# Editing a nanobody against a putative metal-dependent phosphohydrolase

A glutamate ringed by polar side chains from the nanobody marks this helical site on a putative metal-dependent phosphohydrolase from Gammaproteobacteria. All structures and binding changes described here are computed predictions, not experimental observations.

Target sequence, possibly a single domain: MERIAAHPGNPIGNIVELWEEQEIGVTKEAKLLKVIDRLLPFLHNMTSEGQAWRDNGIHKAQVLNMHQFIEKESPEIFSWFVIQLEYAVEQGWLKA

Starting nanobody: QVQLVESGGGSVQPGESLRLSCQASGRIDRIVYMAWYRQAPGKQRELVARIWTGDYTSYGDSAWGRFTISRDNTRNTVYLQMTSLNVEDTAVYYCNGGVRGRGPRFSLDEYWGRGTQVTVSS

The predicted pose of the binder on its target:
Amino acid sequence: MERIAAHPGNPIGNIVELWEEQEIGVTKEAKLLKVIDRLLPFLHNMTSEGQAWRDNGIHKAQVLNMHQFIEKESPEIFSWFVIQLEYAVEQGWLKA
Amino acid sequence: QVQLVESGGGSVQPGESLRLSCQASGRIDRIVYMAWYRQAPGKQRELVARIWTGDYTSYGDSAWGRFTISRDNTRNTVYLQMTSLNVEDTAVYYCNGGVRGRGPRFSLDEYWGRGTQVTVSS
């Protein structure tokens, strides 16, 4: 988490703000928790320079497919995710 | 700041095809996605299609199987190819763009075009 916070902006704080700009209603908290829970493995890889991805030869498309549900929940959070995904490819952590 | 200009709207008969274009200009280097929305009179605006950086695409329920979104990066233009049009597709179609802000925290600024009318009538 600390390495993610040193990345441009605190990624958890950014996710919460994006959610609040888009989603209003009584189910807001439950949906947000689901999104965060599903993003934890992705964030761990981002903070470890993609170690598990590199060790297992993971492609961008595999990670994108695992997280595509986020688009329906929050296009704003998904936009952040897509930017992170492209950064990971640029760093060589994920195969194109 | 980003400007989005739609074109290609018009009147067609049921079953016909139409291609909409949206050209982006201004500070376009931070565009994360571009999308088509539509709004029929008395209805809520709904997503038709979206294309993300890295060329991932997604479609709203109304577009399923009939519409295709695509991008020409050399012209900074996004297209919506619409086929098998029916009367229910009559609406104003809006181009929408999400642009990453420049600050240290992640943020998106949304931009909208003025819309282009599509009318399907027999």

Numbering is sequential along each chain, not by an antibody scheme. The glutamate is target Glu71, and binder Arg50, Trp52, Tyr56 and Ser58 surround it from CDR2. Nearby, binder Val32 and several CDR3 residues lie against the helix carrying target Ser79 and Ile83. Each candidate is made from the running best, initially the starting nanobody, and compared with it.

## 1. Arg100→Ile

Binder Arg100, in CDR3, rests against target Ile83. Computed against the running best, Arg100→Ile is negative for binding. The isoleucine meets target Glu86 instead, and the nanobody moves, with its Val32 leaving target Ser79 and Ile83 for Val82. A short hydrocarbon probably suits this acidic neighbour less well than a long, positive side chain.

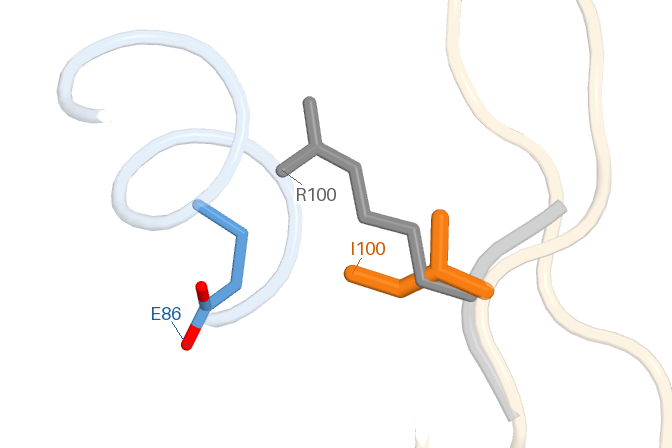
Arg100→Ile beside target Glu86, with the old side chain gray, the new one orange and target residues blue. Here and below, any dashes link polar atoms that lie close in one sampled model; the text goes by what most predictions agree on, which may be fewer bonds.

## 2. Arg50→Ser

Binder Arg50, in CDR2, forms a salt bridge with target Glu71. The predicted consequence of Arg50→Ser is preserved binding, and the edit is not carried forward. The nanobody repositions and the serine hydrogen-bonds to Glu71, suggesting that a neutral donor can stand in for the charge.

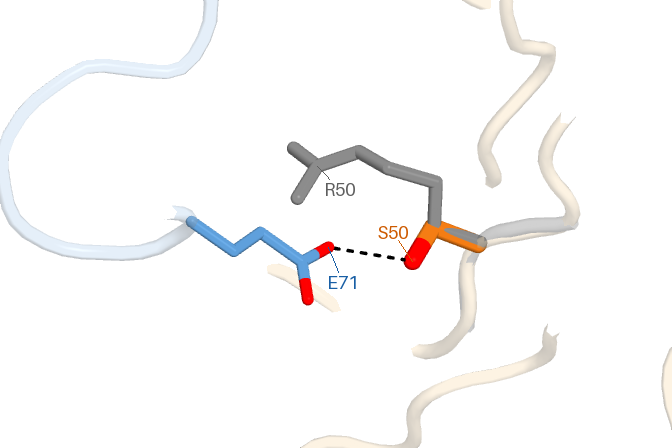
Arg50→Ser with target Glu71.

## 3. Arg100→Leu

Leucine replaces the CDR3 arginine that leans on target Ile83. The Arg100→Leu variant shows much poorer predicted binding. It cannot be placed reliably on the target, so its contacts are unknown. Two aliphatic replacements now suggest that arginine's reach or charge matters here.

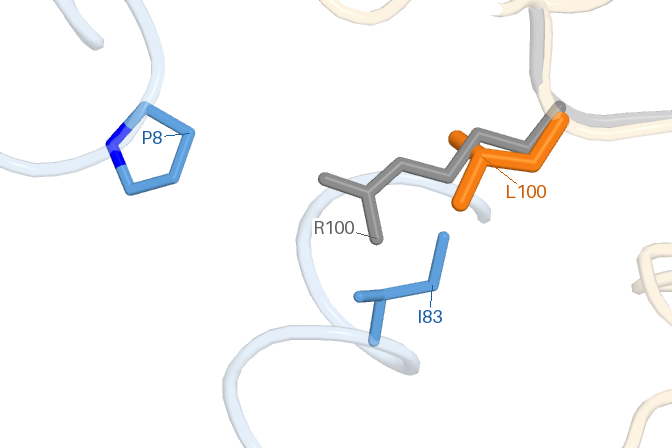
Arg100→Leu in the vicinity of target Pro8 and Ile83.

## 4. Tyr33→His and Pro104→Ser

Binder Tyr33, in CDR1, grazes target Ser79, while Pro104, in CDR3, has no consistent partner. Together the edits reduce modelled target engagement relative to the running best. Neither new residue holds a contact, but the nanobody shifts: its Phe106 loses target Ser79 and Ile83, and its Leu108 loses Ser79. Removing proline may loosen the loop, though the two edits cannot be separated.

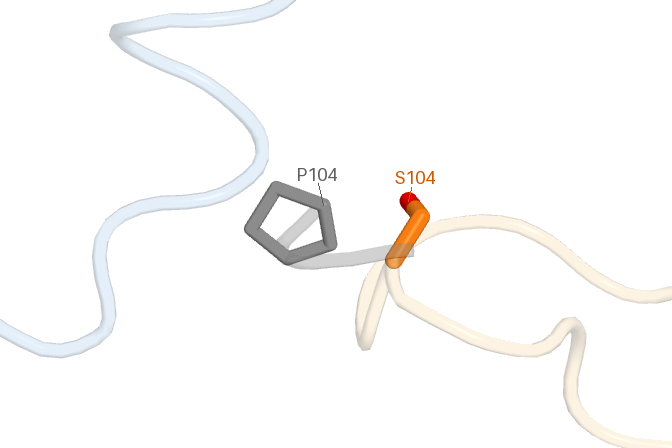
Close-up of Pro104→Ser, with no target residue near enough to draw.

## 5. Tyr56→Ser and Phe106→Arg

Binder Tyr56, in CDR2, lies against target Leu64 and Phe78 and hydrogen-bonds to Glu71. Binder Phe106, in CDR3, touches target Asn14, Leu18, Ser79, Trp80 and Ile83, and its backbone bonds to Asn14. In short, predicted binding is much worse. No dependable complex emerges. Both edits put polar groups against largely hydrophobic surfaces, and either could be responsible.

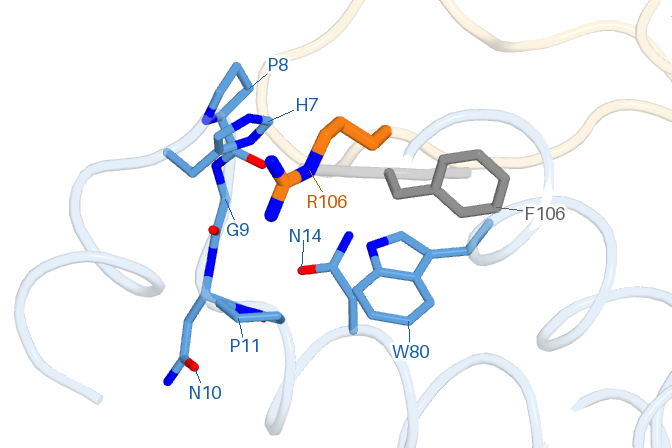
Phe106→Arg near target residues including Pro11, Asn14 and Trp80.

## 6. Ser58→Asp

Binder Ser58, in CDR2, hydrogen-bonds to target Glu71. Given Ser58→Asp, the nanobody is expected to bind far worse. Its placement becomes uncertain. Aspartate presumably removes a donor and sets one negative charge against another.

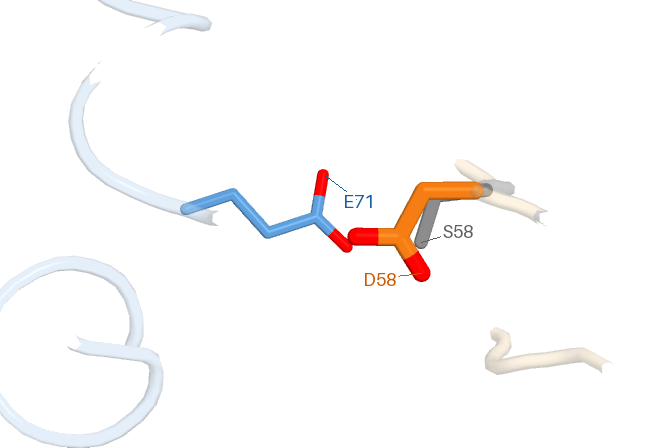
Ser58→Asp with target Glu71.

## 7. Tyr56→Phe

This edit removes the hydroxyl from binder Tyr56, which touches target Leu64 and Phe78 and bonds to Glu71. The computed outcome is flat for binding, so the running best stands. Phenylalanine contacts target Gln68, Glu71 and Phe78. Elsewhere, binder Arg30 gains a salt bridge to target Glu90, while binder Leu108 leaves Ser79. The hydroxyl appears dispensable.

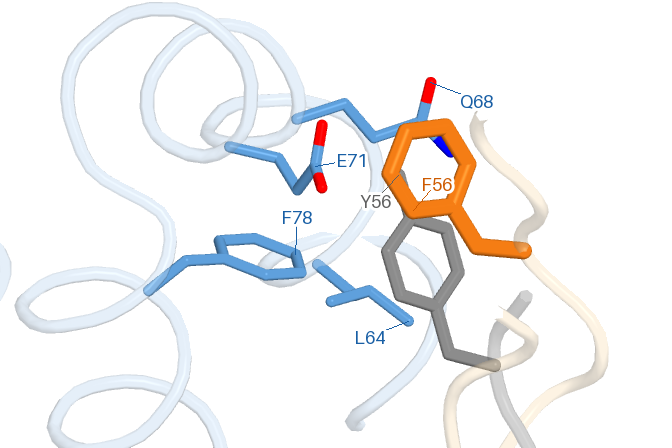
Tyr56→Phe among target Leu64, Gln68, Glu71 and Phe78.

## 8. Val32→His

Binder Val32, in CDR1, sits against target Ser79 and Ile83. The expected consequence of Val32→His is greatly weakened binding. No trustworthy arrangement is found, perhaps because a larger, polar ring cannot fit where valine lies close to the helix.

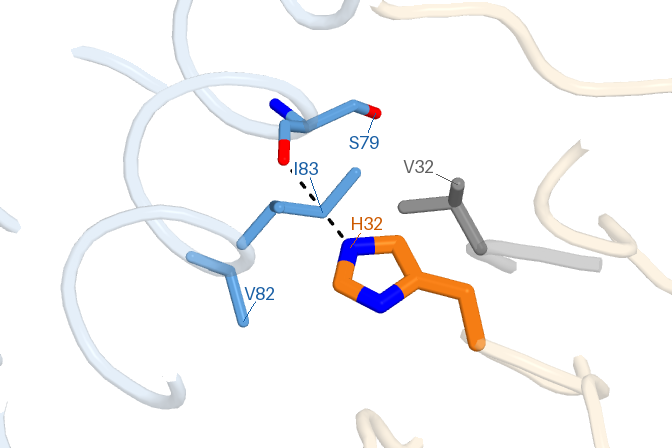
Val32→His beside target Ser79, Val82 and Ile83.

## 9. Leu108→Asp

Binder Leu108, in CDR3, rests on target Ser79. The Leu108→Asp variant shows poorer predicted binding. Aspartate hydrogen-bonds to Ser79, but the nanobody moves and its Phe106 loses target Ser79 and Trp80. The new bond probably does not repay the cost of bringing a negative charge near target Glu76.

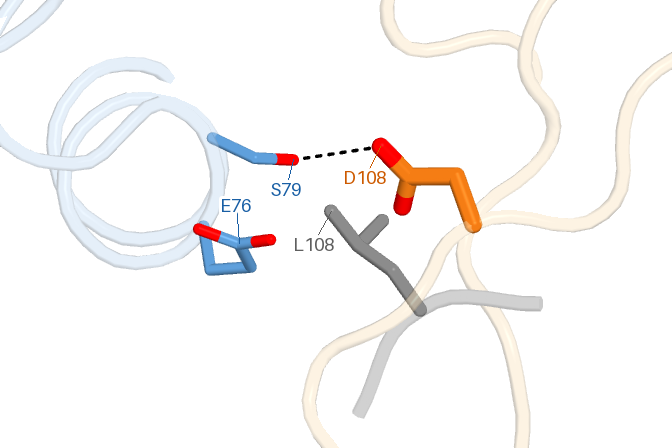
Leu108→Asp with target Glu76 and Ser79.

## 10. Arg50→Ile

Isoleucine replaces the CDR2 arginine that pairs with target Glu71. Modelled engagement is sharply reduced relative to the running best. The variant has no well-defined position on the target. Unlike arginine or serine, isoleucine offers the carboxylate no side-chain donor, which plausibly explains the difference.

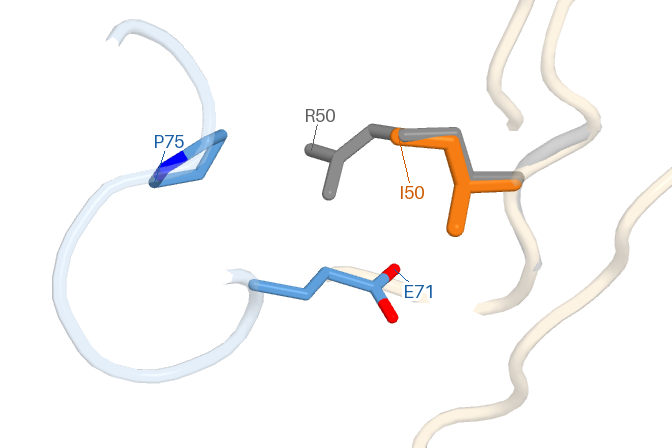
Arg50→Ile near target Glu71 and Pro75.

## 11. Phe106→Gly

Glycine removes the CDR3 ring that spans target Asn14, Leu18, Ser79, Trp80 and Ile83. The computed verdict is essentially no change in binding, and the edit is not kept. Glycine only brushes Ile83, but the nanobody resettles, with its Arg30 pairing with target Glu90 and its Thr53 bonding to target Lys60 and Glu86. These gains may offset the missing ring.

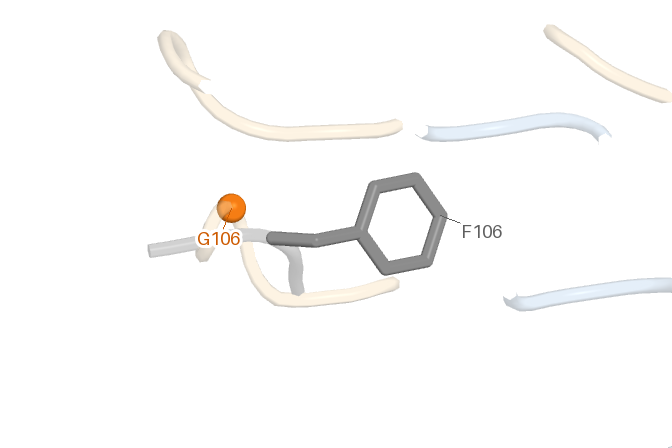
Close-up of Phe106→Gly, with no target residue within drawing range.

## 12. Thr53→Ile

Binder Thr53, in CDR2, makes only glancing contact with target Val82. With Thr53→Ile, the nanobody is predicted to bind better, and this candidate becomes the running best. Isoleucine reaches target Val82, Ile83 and Glu86. It retains threonine's branched shape while adding hydrocarbon, which probably covers this partly hydrophobic stretch of helix more fully.

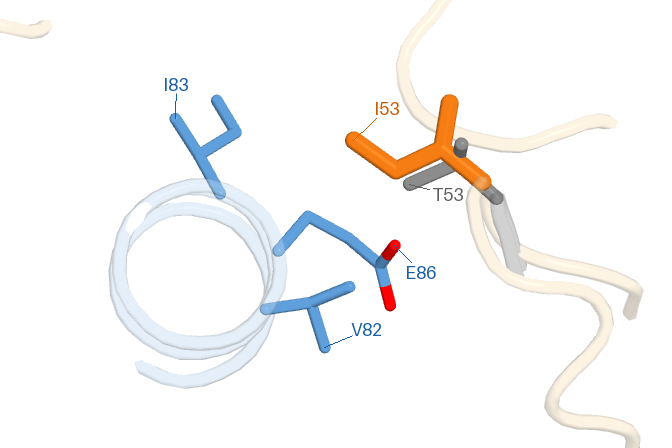
Thr53→Ile against target Val82, Ile83 and Glu86.

## 13. Tyr56→Val

In the running best, binder Tyr56 contacts target Leu64 and Phe78. Computed against that design, Tyr56→Val is positive for binding and is carried forward. Valine keeps both partners and adds target Gln68 and Glu71. As the nanobody shifts, its Trp52 hydrogen-bonds to Glu71, its Arg30 pairs with target Glu90, and its Val32 moves to target Val82. A compact hydrophobe may seat CDR2 better than either aromatic ring, while supplying nonpolar surface that serine lacks.

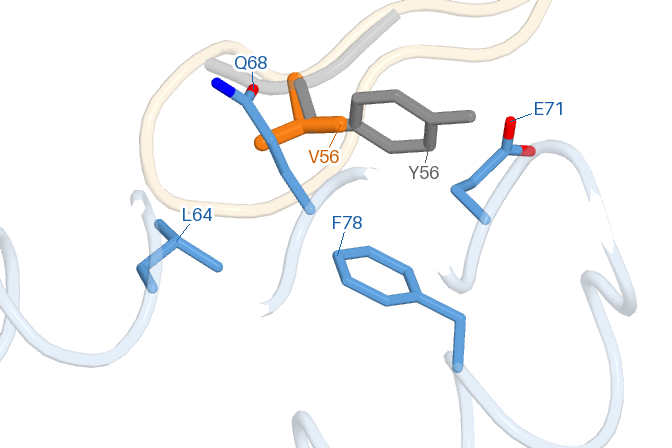
Tyr56→Val among target Leu64, Gln68, Glu71 and Phe78.

## 14. Gly54→Lys

Binder Gly54, in CDR2, just skims target Leu64. The predicted consequence of Gly54→Lys is greatly weakened binding. Lysine touches target Glu86 without forming a salt bridge. The displaced nanobody loses its Ile53 contact with Glu86 and its Arg30 bridge to target Glu90. The loop may need glycine's small size or backbone freedom, and target Lys60 could repel the added charge.

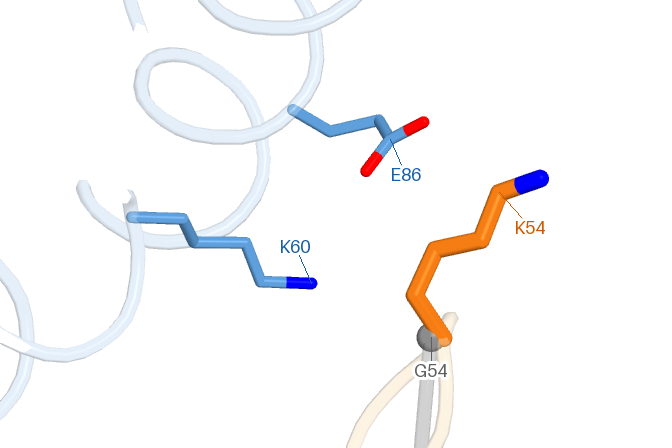
Gly54→Lys with target Lys60 and Glu86.

## 15. Ser58→Thr

This edit adds a methyl group to the CDR2 serine bonded to target Glu71. The Ser58→Thr variant shows poorer modelled binding. Threonine keeps the bond and also presses against Glu71, but the nanobody moves, separating its Arg30, Val32 and Ile53 from target Glu90, Val82 and Glu86, respectively. The position seems to need a very small donor.

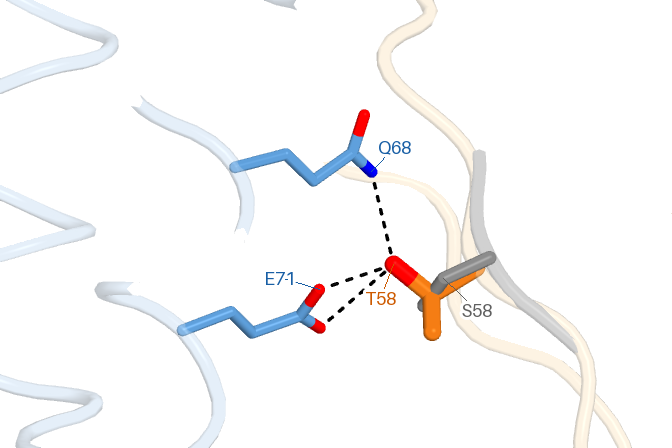
Ser58→Thr beside target Gln68 and Glu71.

## 16. Gly103→His and Arg105→Gln

In CDR3 of the running best, Gly103 lightly touches target Ile83 and Tyr87, and Arg105 lightly touches target Ile83 and Gln84. The pair improves predicted engagement, and both edits are kept. Histidine finds no lasting partner, whereas glutamine hydrogen-bonds to Gln84 through both backbone and side chain and rests against Tyr87. Binder Pro104 loses its backbone bond to Gln84, and binder Phe106 leaves target Ser79 and Trp80. Glutamine's contacts offer a plausible explanation, but neither edit is tested alone.

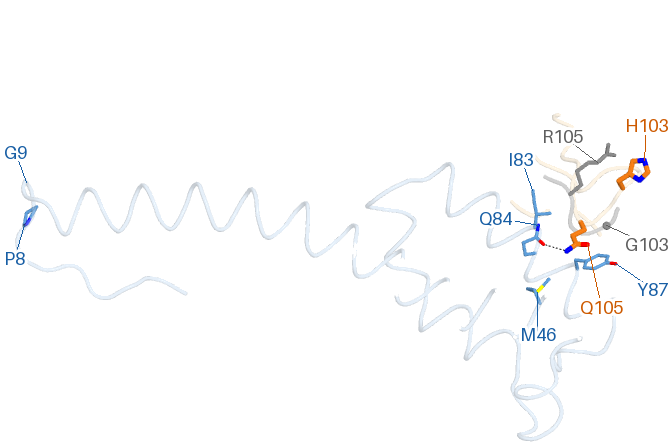
Gly103→His and Arg105→Gln near target residues including Ile83, Gln84 and Tyr87.

## The resulting design and what the target favors

The best design overall carries Thr53→Ile, Tyr56→Val, Gly103→His and Arg105→Gln. It is predicted to bind far better than the starting nanobody, with a confidently modelled interface.

Final sequence: QVQLVESGGGSVQPGESLRLSCQASGRIDRIVYMAWYRQAPGKQRELVARIWIGDVTSYGDSAWGRFTISRDNTRNTVYLQMTSLNVEDTAVYYCNGGVRGRHPQFSLDEYWGRGTQVTVSS

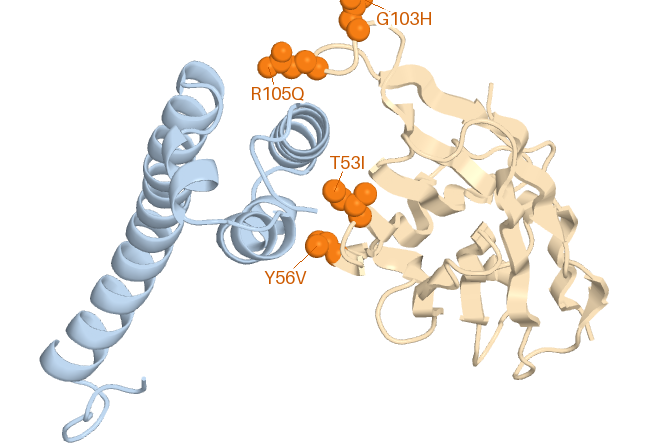
The final complex, with the target pale blue, the binder pale orange and side chains that differ from the start as orange spheres.

The predictions favor hydrogen-bond donors facing target Glu71, supplied by binder Trp52 and the small Ser58. Binder position 50 accepts arginine or serine, although it makes no firm contact in the final model. Branched hydrophobes suit the neighbouring surfaces: binder Val56 against target Leu64 and Phe78, binder Val32 and Ile53 against target Val82, and binder Leu108 against target Ile83.

At the acidic end of the site, binder Arg30 and Arg100 both pair with target Glu90. Binder Gln105, assessed only alongside His103, provides an amide for target Gln84. The Phe106 ring appears optional, at least in the starting design.

The predictions disfavor acids at binder positions 58 and 108, aliphatic replacements for Arg50 or Arg100, and added bulk at 32, 54 and 58. A new contact helps little if making it appears to pull the rest of the nanobody out of place.